Student: The target is the polyketide cyclase/dehydrase/lipid transport protein from Actinocrispum wychmicini.

Its sequence is: MARVTTSRRFATSPEDMWKRIGGFGSLHEWHPAVTSTAVTASGQGRELVTTDGGRIVETLLDNGPSHYSYRIDQSALPFATLVSTLRVLSDLGGCVVEWDAEFEPLGVSATDAANSARQFLQTGLDALQ

The starting nanobody is: EVQLQASGGGLVQPGGSLRLSCAASGITYGFFMYSWYRQAPGKQREVVATIILGVITDYQDSVEGRFTISRDMAKNTVYLQMNSLKPEDTAVYFCNALGNDEGPSRYWGQGTQVTVSS

A model of the two together, with the target as the first chain:
């Protein structure tokens, strides 16, 4: 089991940041590698289409006023399992967005899987603001 | 059968440019990650550039600013634009793809020779 954590500080209030990124159906609105997001009728699943035409199916595991966690159920990515949490934390004068993933590599080295996960998460954080 | 075909190598003078292509065939879906590797004589194969999901790029420090990886989704082809070539860039270049379509698989193309020499 491996883990990556990314974070970025912003001048935006935690409440305003969570309005931008906290919707389970909003990922395509801010992540440059995601073209669309479709949430299931129950609200507990989402299907992402990525810029390469790929498909990722995920289940919401937990959510609150400033975080949500999810699991990848189906994807072409190199993970046997992946659980991830997006959260916004208060910070003096603004906020910190943290995005982490815990995963088991599939068919690749742990280093390659970790680099893939880190780059996906960091690219999303870098595209905010 | 999945095949990756690299092409576009050749002999070029220092400061010149080449564009390598890697065409993928035998698949219904693309791959989520493509990489260019190179291997100089007597050296280990090393990663030069990577593109993930068609938009997320990463480069070896020695080529950043000179090489650009890109992907044409319609042609299912990945390119490496190599500018400001140096003798140190002389190597066999290979493309590599990573997918999880029927289980995780890494696929290698045949190499294409790039020679930078006056």
């Amino acid at each position: 089991m491996a883990r990556v954590t990314t974070s970025r500080r912003f001048a935006t209030s935690p409440e305003d940041m969570w309005k931008r990124i906290g919707g389970f159906g909003s990922l395509h609105e801010w992540h440059p590698a995601v073209t669309s997001t479709a949430v299931t009728a129950s609200g507990q699943g989402r299907e992402l289409v990525t810029t390469d035409g790929g498909r990722i199916v995920e289940t919401l595991l937990d959510n609150g006023p400033s975080h949500y966690s999810y699991r990848i159920d189906q994807s072409a990515l190199p993970f046997a399992t992946l659980v991830s949490t997006l959260r916004v934390l208060s910070d003096l004068g603004g906020c910190v967005v943290e995005w982490d993933a815990e995963f088991e590599p599939l068919g690749v080295s742990a280093t390659d899987a970790a680099n893939s996960a880190r780059q996906f998460l960091q690219t999303g954080l870098d595209a905010l603001q | 059968e999945v095949q990756l075909q690299a092409s576009g190598g050749g002999l070029v003078q220092p400061g010149g440019s080449l564009r390598l292509s890697c065409a993928a065939s035998g698949i219904t879906y693309g791959f989520f990650m493509y990489s260019w590797y190179r291997q100089a004589p007597g050296k280990q194969r090393e990663v030069v550039a990577t593109i993930i999901l068609g938009v997320i790029t990463d480069y070896q420090d020695s080529v950043e600013g000179r090489f650009t990886i890109s992907r044409d989704m319609a042609k299912n082809t990945v390119y490496l634009q190599m500018n400001s070539l140096k003798p140190e860039d002389t190597a066999v270049y290979f493309c590599n793809a990573l997918g999880n379509d029927e289980g995780p698989s890494r696929y290698w193309g045949q190499g294409t020779q790039v020679t930078v020499s006056s």

Tutor: All structures and effects on binding here are computed, and none has been checked by experiment.

Student: Numbering sequentially along each chain, the first mutant changes the binder's I to T at position 56, in CDR2, and R to G at position 106, in CDR3. What happens?

Tutor: The starting design has no reliable placement on the target, so neither old residue has assignable contacts. The mutant ranks worse. Its placement is also uncertain, and the effects of the two mutations cannot be separated.

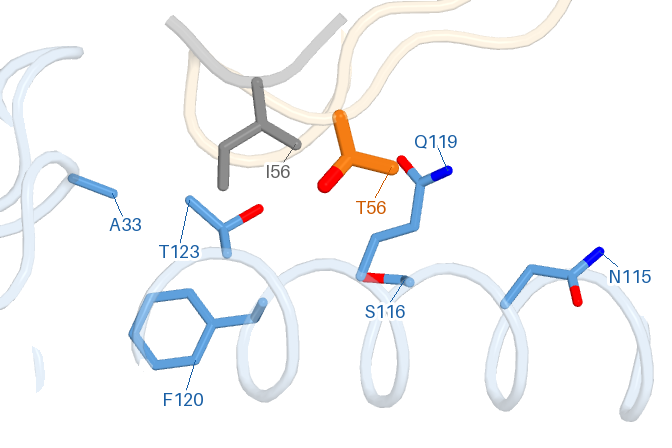
I to T at position 56, with the old side chain gray, the new one orange and target residues, including A33, Q119 and T123, blue. The close-ups each come from a single predicted structure, whose polar contacts are dashed; the text follows the consensus of the predictions, so the two can differ.

Student: What about F to M at position 32, in CDR1?

Tutor: F32 has no known partner in the starting design. Trading its ring for a flexible chain is predicted to be damaging, though no dependable pose shows why.

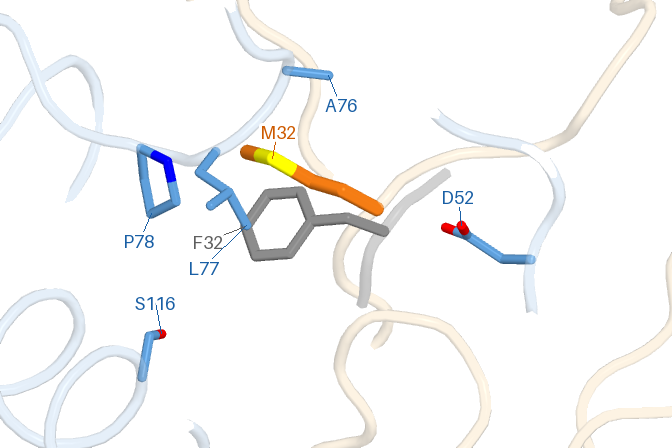
F to M at position 32, with target residues including A76, L77 and P78.

Student: And I to A at position 56?

Tutor: This trims I56, whose surroundings are unsettled, to a methyl group. The mutant is inferior by the score. Lost hydrophobic bulk might matter, but no contacts confirm that.

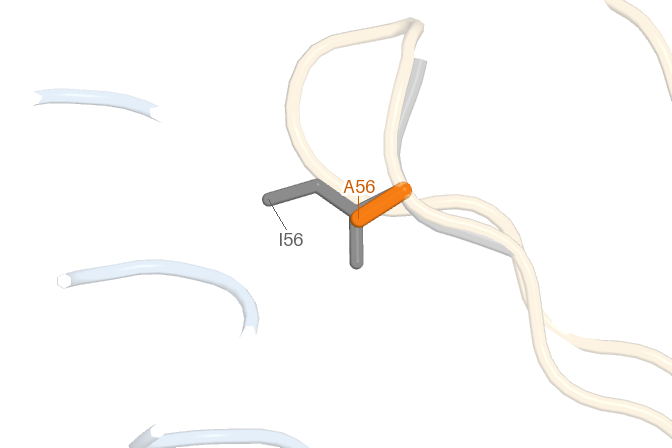
I to A at position 56, with the old binder laid onto the new pose and no target residue near enough to draw.

Student: Suppose we combine V to L at position 55, in CDR2, with L to Y at position 98, in CDR3.

Tutor: Neither original residue can be placed against the target. Enlarging both ranks worse and leaves the pose unresolved, and either mutation could be responsible.

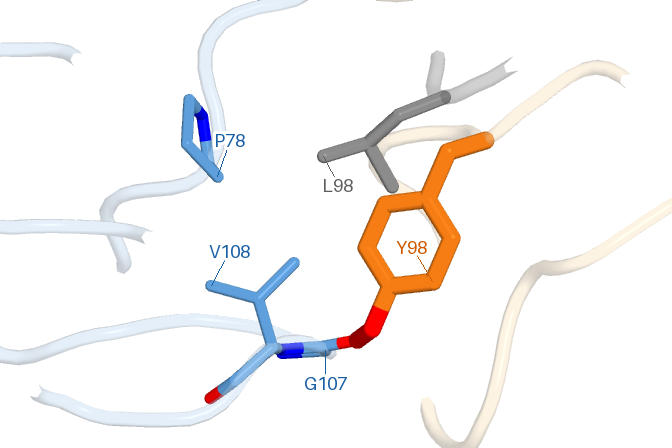
L to Y at position 98, with target P78, G107 and V108.

Student: How does I to L at position 56 fare?

Tutor: Whatever I56 touches, leucine offers the same size with different branching. It is predicted to be damaging. Bulk alone therefore seems insufficient, although the model is too uncertain to explain a preference for shape.

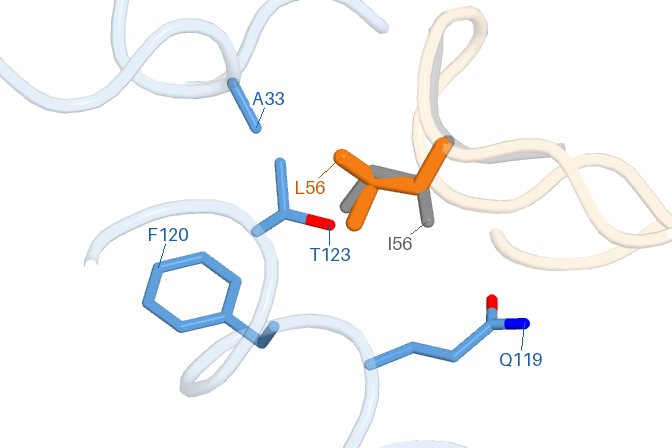
I to L at position 56, with target A33, Q119, F120 and T123.

Student: What does R to Y at position 106 do?

Tutor: It replaces a positive charge, with no identified partner, by an aromatic ring. This ranks worse than the start, again without a trustworthy interface to interpret.

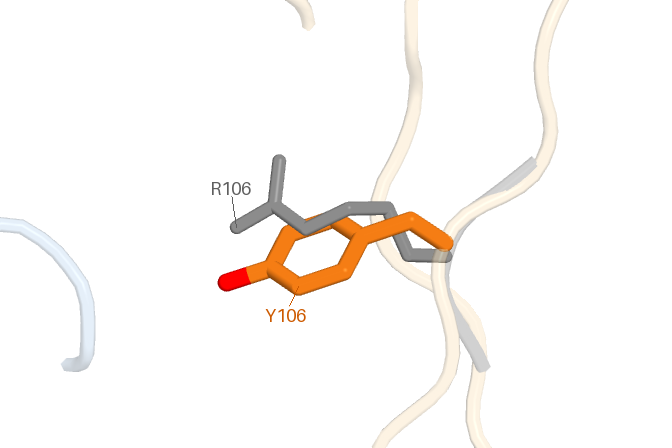
R to Y at position 106, with the old binder laid onto the new pose and no target residue within drawing range.

Student: And I to F at position 56?

Tutor: The unplaced I56 gives way to a larger, flatter side chain, and the result is inferior by the score. No clear pose emerges, but isoleucine now looks preferable to smaller, equal-sized and larger replacements.

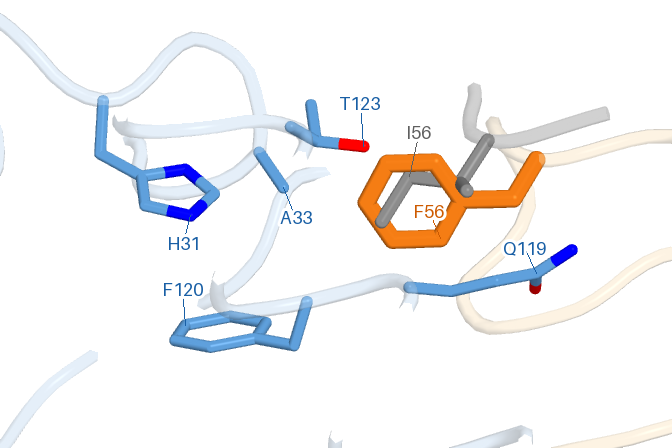
I to F at position 56, with target residues including H31, A33 and F120.

Student: What about G to S at position 54, in CDR2?

Tutor: G54 has no established contacts. Serine ranks worse. The loop may need glycine's backbone freedom, but without a settled pose that is a guess.

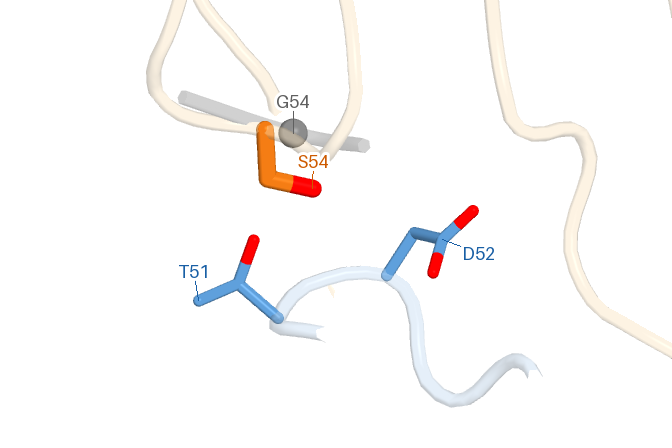
G to S at position 54, with target T51 and D52.

Student: How about R to S at position 106?

Tutor: R106's partners remain unknown. Serine is predicted to be tolerated, ranking about level with the start, which stays the incumbent. The placement is still doubtful, and the charge apparently adds little in this background.

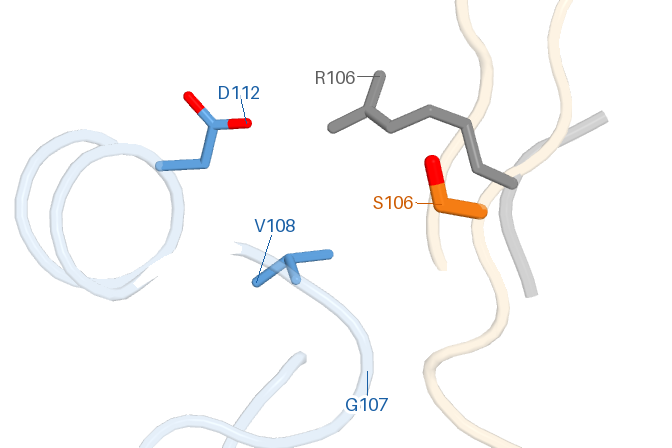
R to S at position 106, with target G107, V108 and D112.

Student: And F to L at position 32?

Tutor: F32 still cannot be located on the target. The leucine mutant is inferior by the score and just as hard to place. Taken with methionine, it suggests that hydrophobicity does not substitute for the ring.

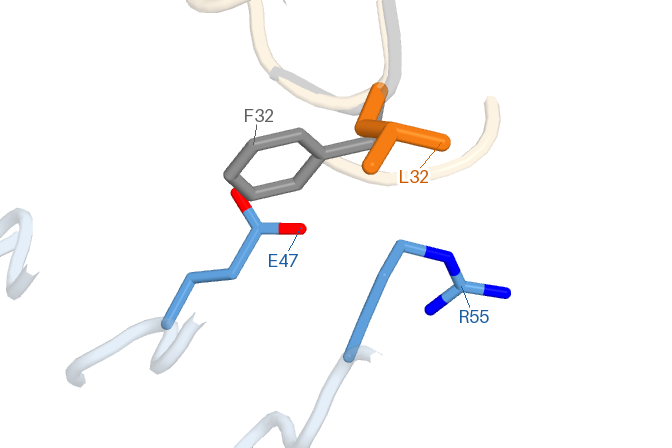
F to L at position 32, with the old binder laid onto the new pose and target E47 and R55 drawn.

Student: What comes of G to N at position 30, in CDR1, together with I to F at position 52, in CDR2?

Tutor: Neither G30 nor I52 has defined contacts. This mutant ranks far better and becomes the incumbent, carrying both mutations forward. The binder now has a credible pose: F52 lies against the target's loop residue L77 and helix residues S116, Q119 and F120, while N30 only grazes target A76. The ring plausibly anchors the binder between loop and helix, though the gain belongs to the pair.

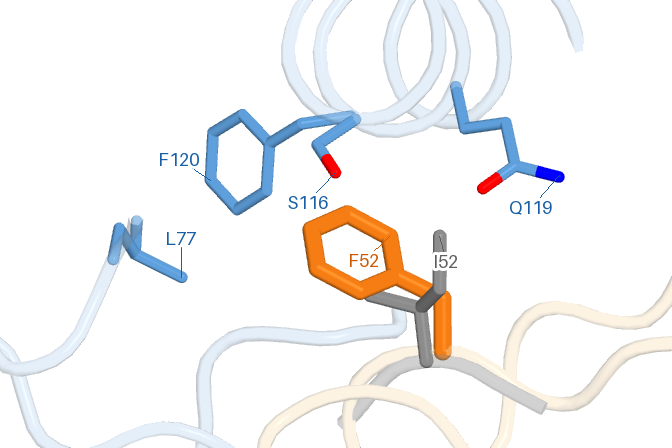
I to F at position 52, with target L77, S116, Q119 and F120.

Student: From that incumbent, what about F to G at position 52?

Tutor: That removes the side chain meeting target L77, S116, Q119 and F120. It is predicted to be severely damaging, and the defined pose disappears. N30 apparently cannot hold the interface with glycine here.

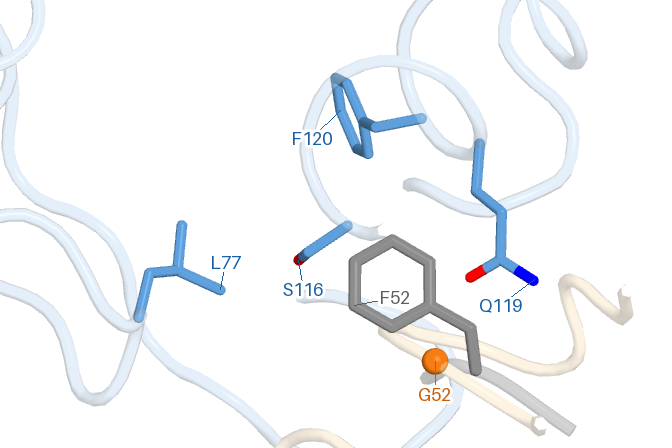
F to G at position 52, with target L77, S116, Q119 and F120.

Student: And F to S at position 52?

Tutor: A small polar group replaces the ring between target L77 and the helix. The mutant ranks far worse and cannot be placed reliably, probably because serine covers too little of that surface.

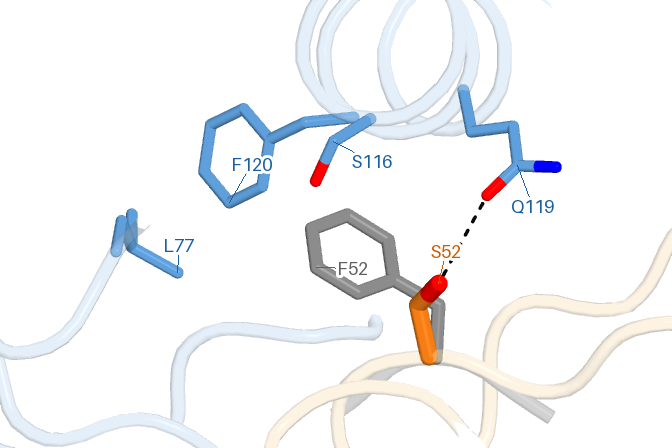
F to S at position 52, with target L77, S116, Q119 and F120.

Student: Next door, what does L to N at position 53 do?

Tutor: L53 rests against target D52 and F120, with backbone hydrogen bonding to T51 and D52. Asparagine is far inferior by the score, and the pose becomes uncertain. It could in principle make the same backbone bonds, so leucine's nonpolar packing probably helps hold them in position.

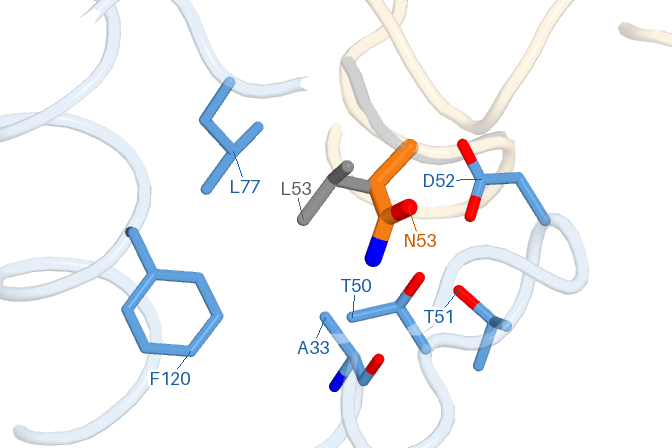
L to N at position 53, with the mutant laid onto the earlier pose and target residues including T51, D52 and F120.

Student: What about F to Y at position 32?

Tutor: In the incumbent, F32 leans on target L77 and P78. Tyrosine ranks better and is carried forward. Y32 retains both contacts and also reaches target A76. Unlike methionine and leucine, it preserves an aromatic face, which likely suits the proline-containing loop, while extending a little farther.

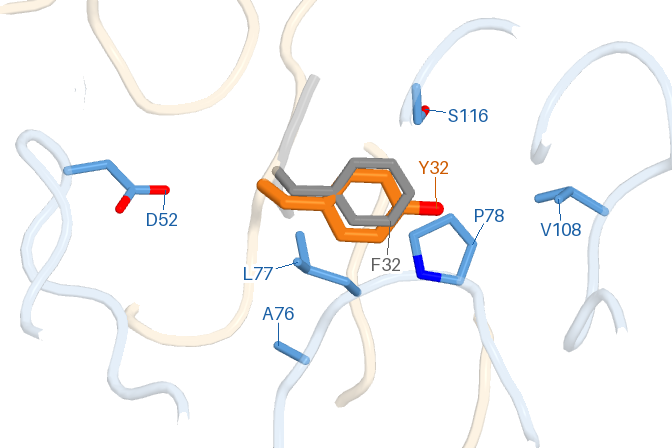
F to Y at position 32, with target residues including A76, L77 and P78.

Student: How does G to P at position 103, in CDR3, fare?

Tutor: G103 makes no lasting contact with the target. The mutation is predicted to be strongly damaging. Proline makes none either, so contacts do not explain the loss; its rigid backbone may distort the loop.

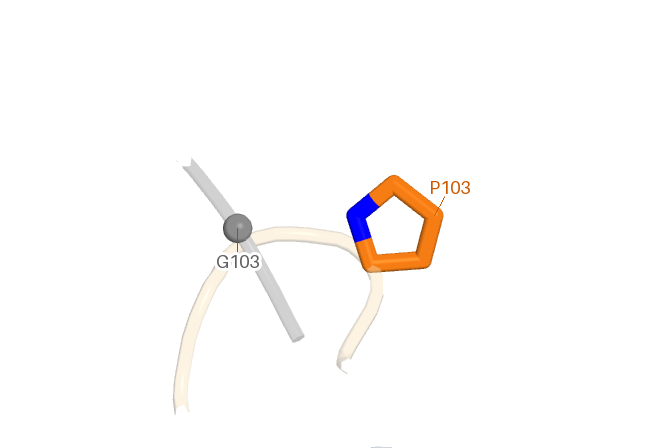
G to P at position 103, with the old binder laid onto the new pose and no target residue close enough to show.

Student: With Y32 present, what happens to F to S at position 52?

Tutor: F52 still sits against target L77, S116, Q119 and F120. Serine again ranks far worse. This time S52 forms a hydrogen bond to target Q119, and binder L98 gains contact with target V108, but these apparently cannot make up for the ring.

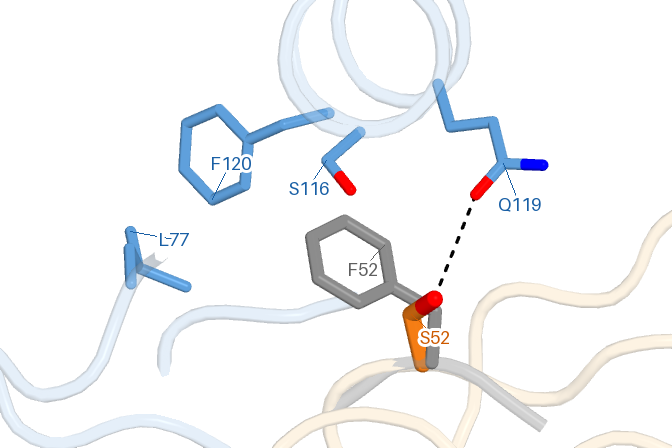
F to S at position 52, with target L77, S116, Q119 and F120.

Student: And M to L at position 33, in CDR1?

Tutor: M33 only brushes target S116 and Q119. Leucine is predicted to be advantageous, and this mutant becomes the incumbent. L33 has no persistent target contact, so the contacts leave the gain unexplained. A less flexible side chain might help organize the binder's own loops.

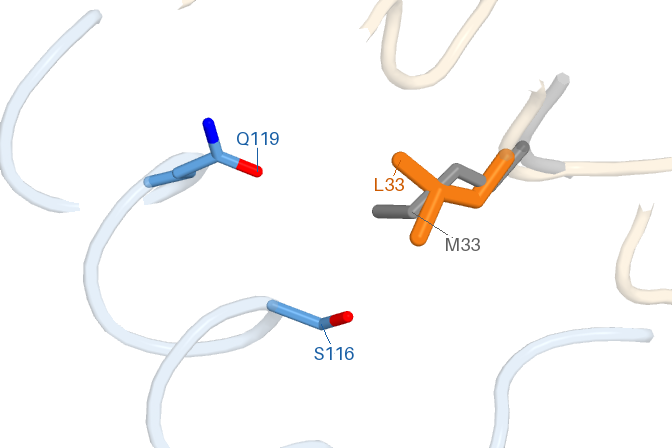
M to L at position 33, with target S116 and Q119.

Student: Which design is best overall?

Tutor: This incumbent, which ranks far better than the start and has a confidently modeled interface. It carries G to N at position 30, F to Y at position 32, M to L at position 33 and I to F at position 52.

Its sequence is: EVQLQASGGGLVQPGGSLRLSCAASGITYNFYLYSWYRQAPGKQREVVATIFLGVITDYQDSVEGRFTISRDMAKNTVYLQMNSLKPEDTAVYFCNALGNDEGPSRYWGQGTQVTVSS

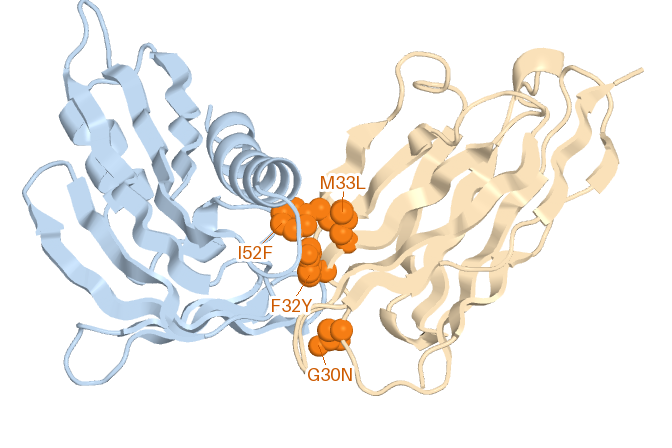
The whole final complex, with the target pale blue, the binder pale orange and side chains that differ from the start as orange spheres.

Student: So what does this target want from a binder?

Tutor: The predictions favor a hydrophobic CDR2, with phenylalanine at 52 spanning target L77 and the helix at S116, Q119 and F120. Beside it they favor leucine at 53, which meets target T50, D52 and F120 and has backbone hydrogen bonding to T51 and D52. Binder V55 touches target A33 and T51, and I56 touches A33, Q119 and T123, extending this nonpolar patch. In CDR1, they favor an aromatic residue at 32, preferably tyrosine, against target L77 and P78, and leucine over methionine at 33. The separate value of N30 is unknown.

Other modeled contacts are untested by mutation. Binder N100 lies against target A76 and hydrogen bonds to the backbone of L77, binder P104 meets target L106 and G107, and framework M73 touches target D52.

The predictions argue most strongly against glycine or serine at 52, asparagine at 53 and proline at 103. They also favor keeping G54 and I56, though that evidence comes from designs with uncertain poses. Above all, they favor preserving the packing around target L77 and F120, which a new hydrogen bond at position 52 does not replace.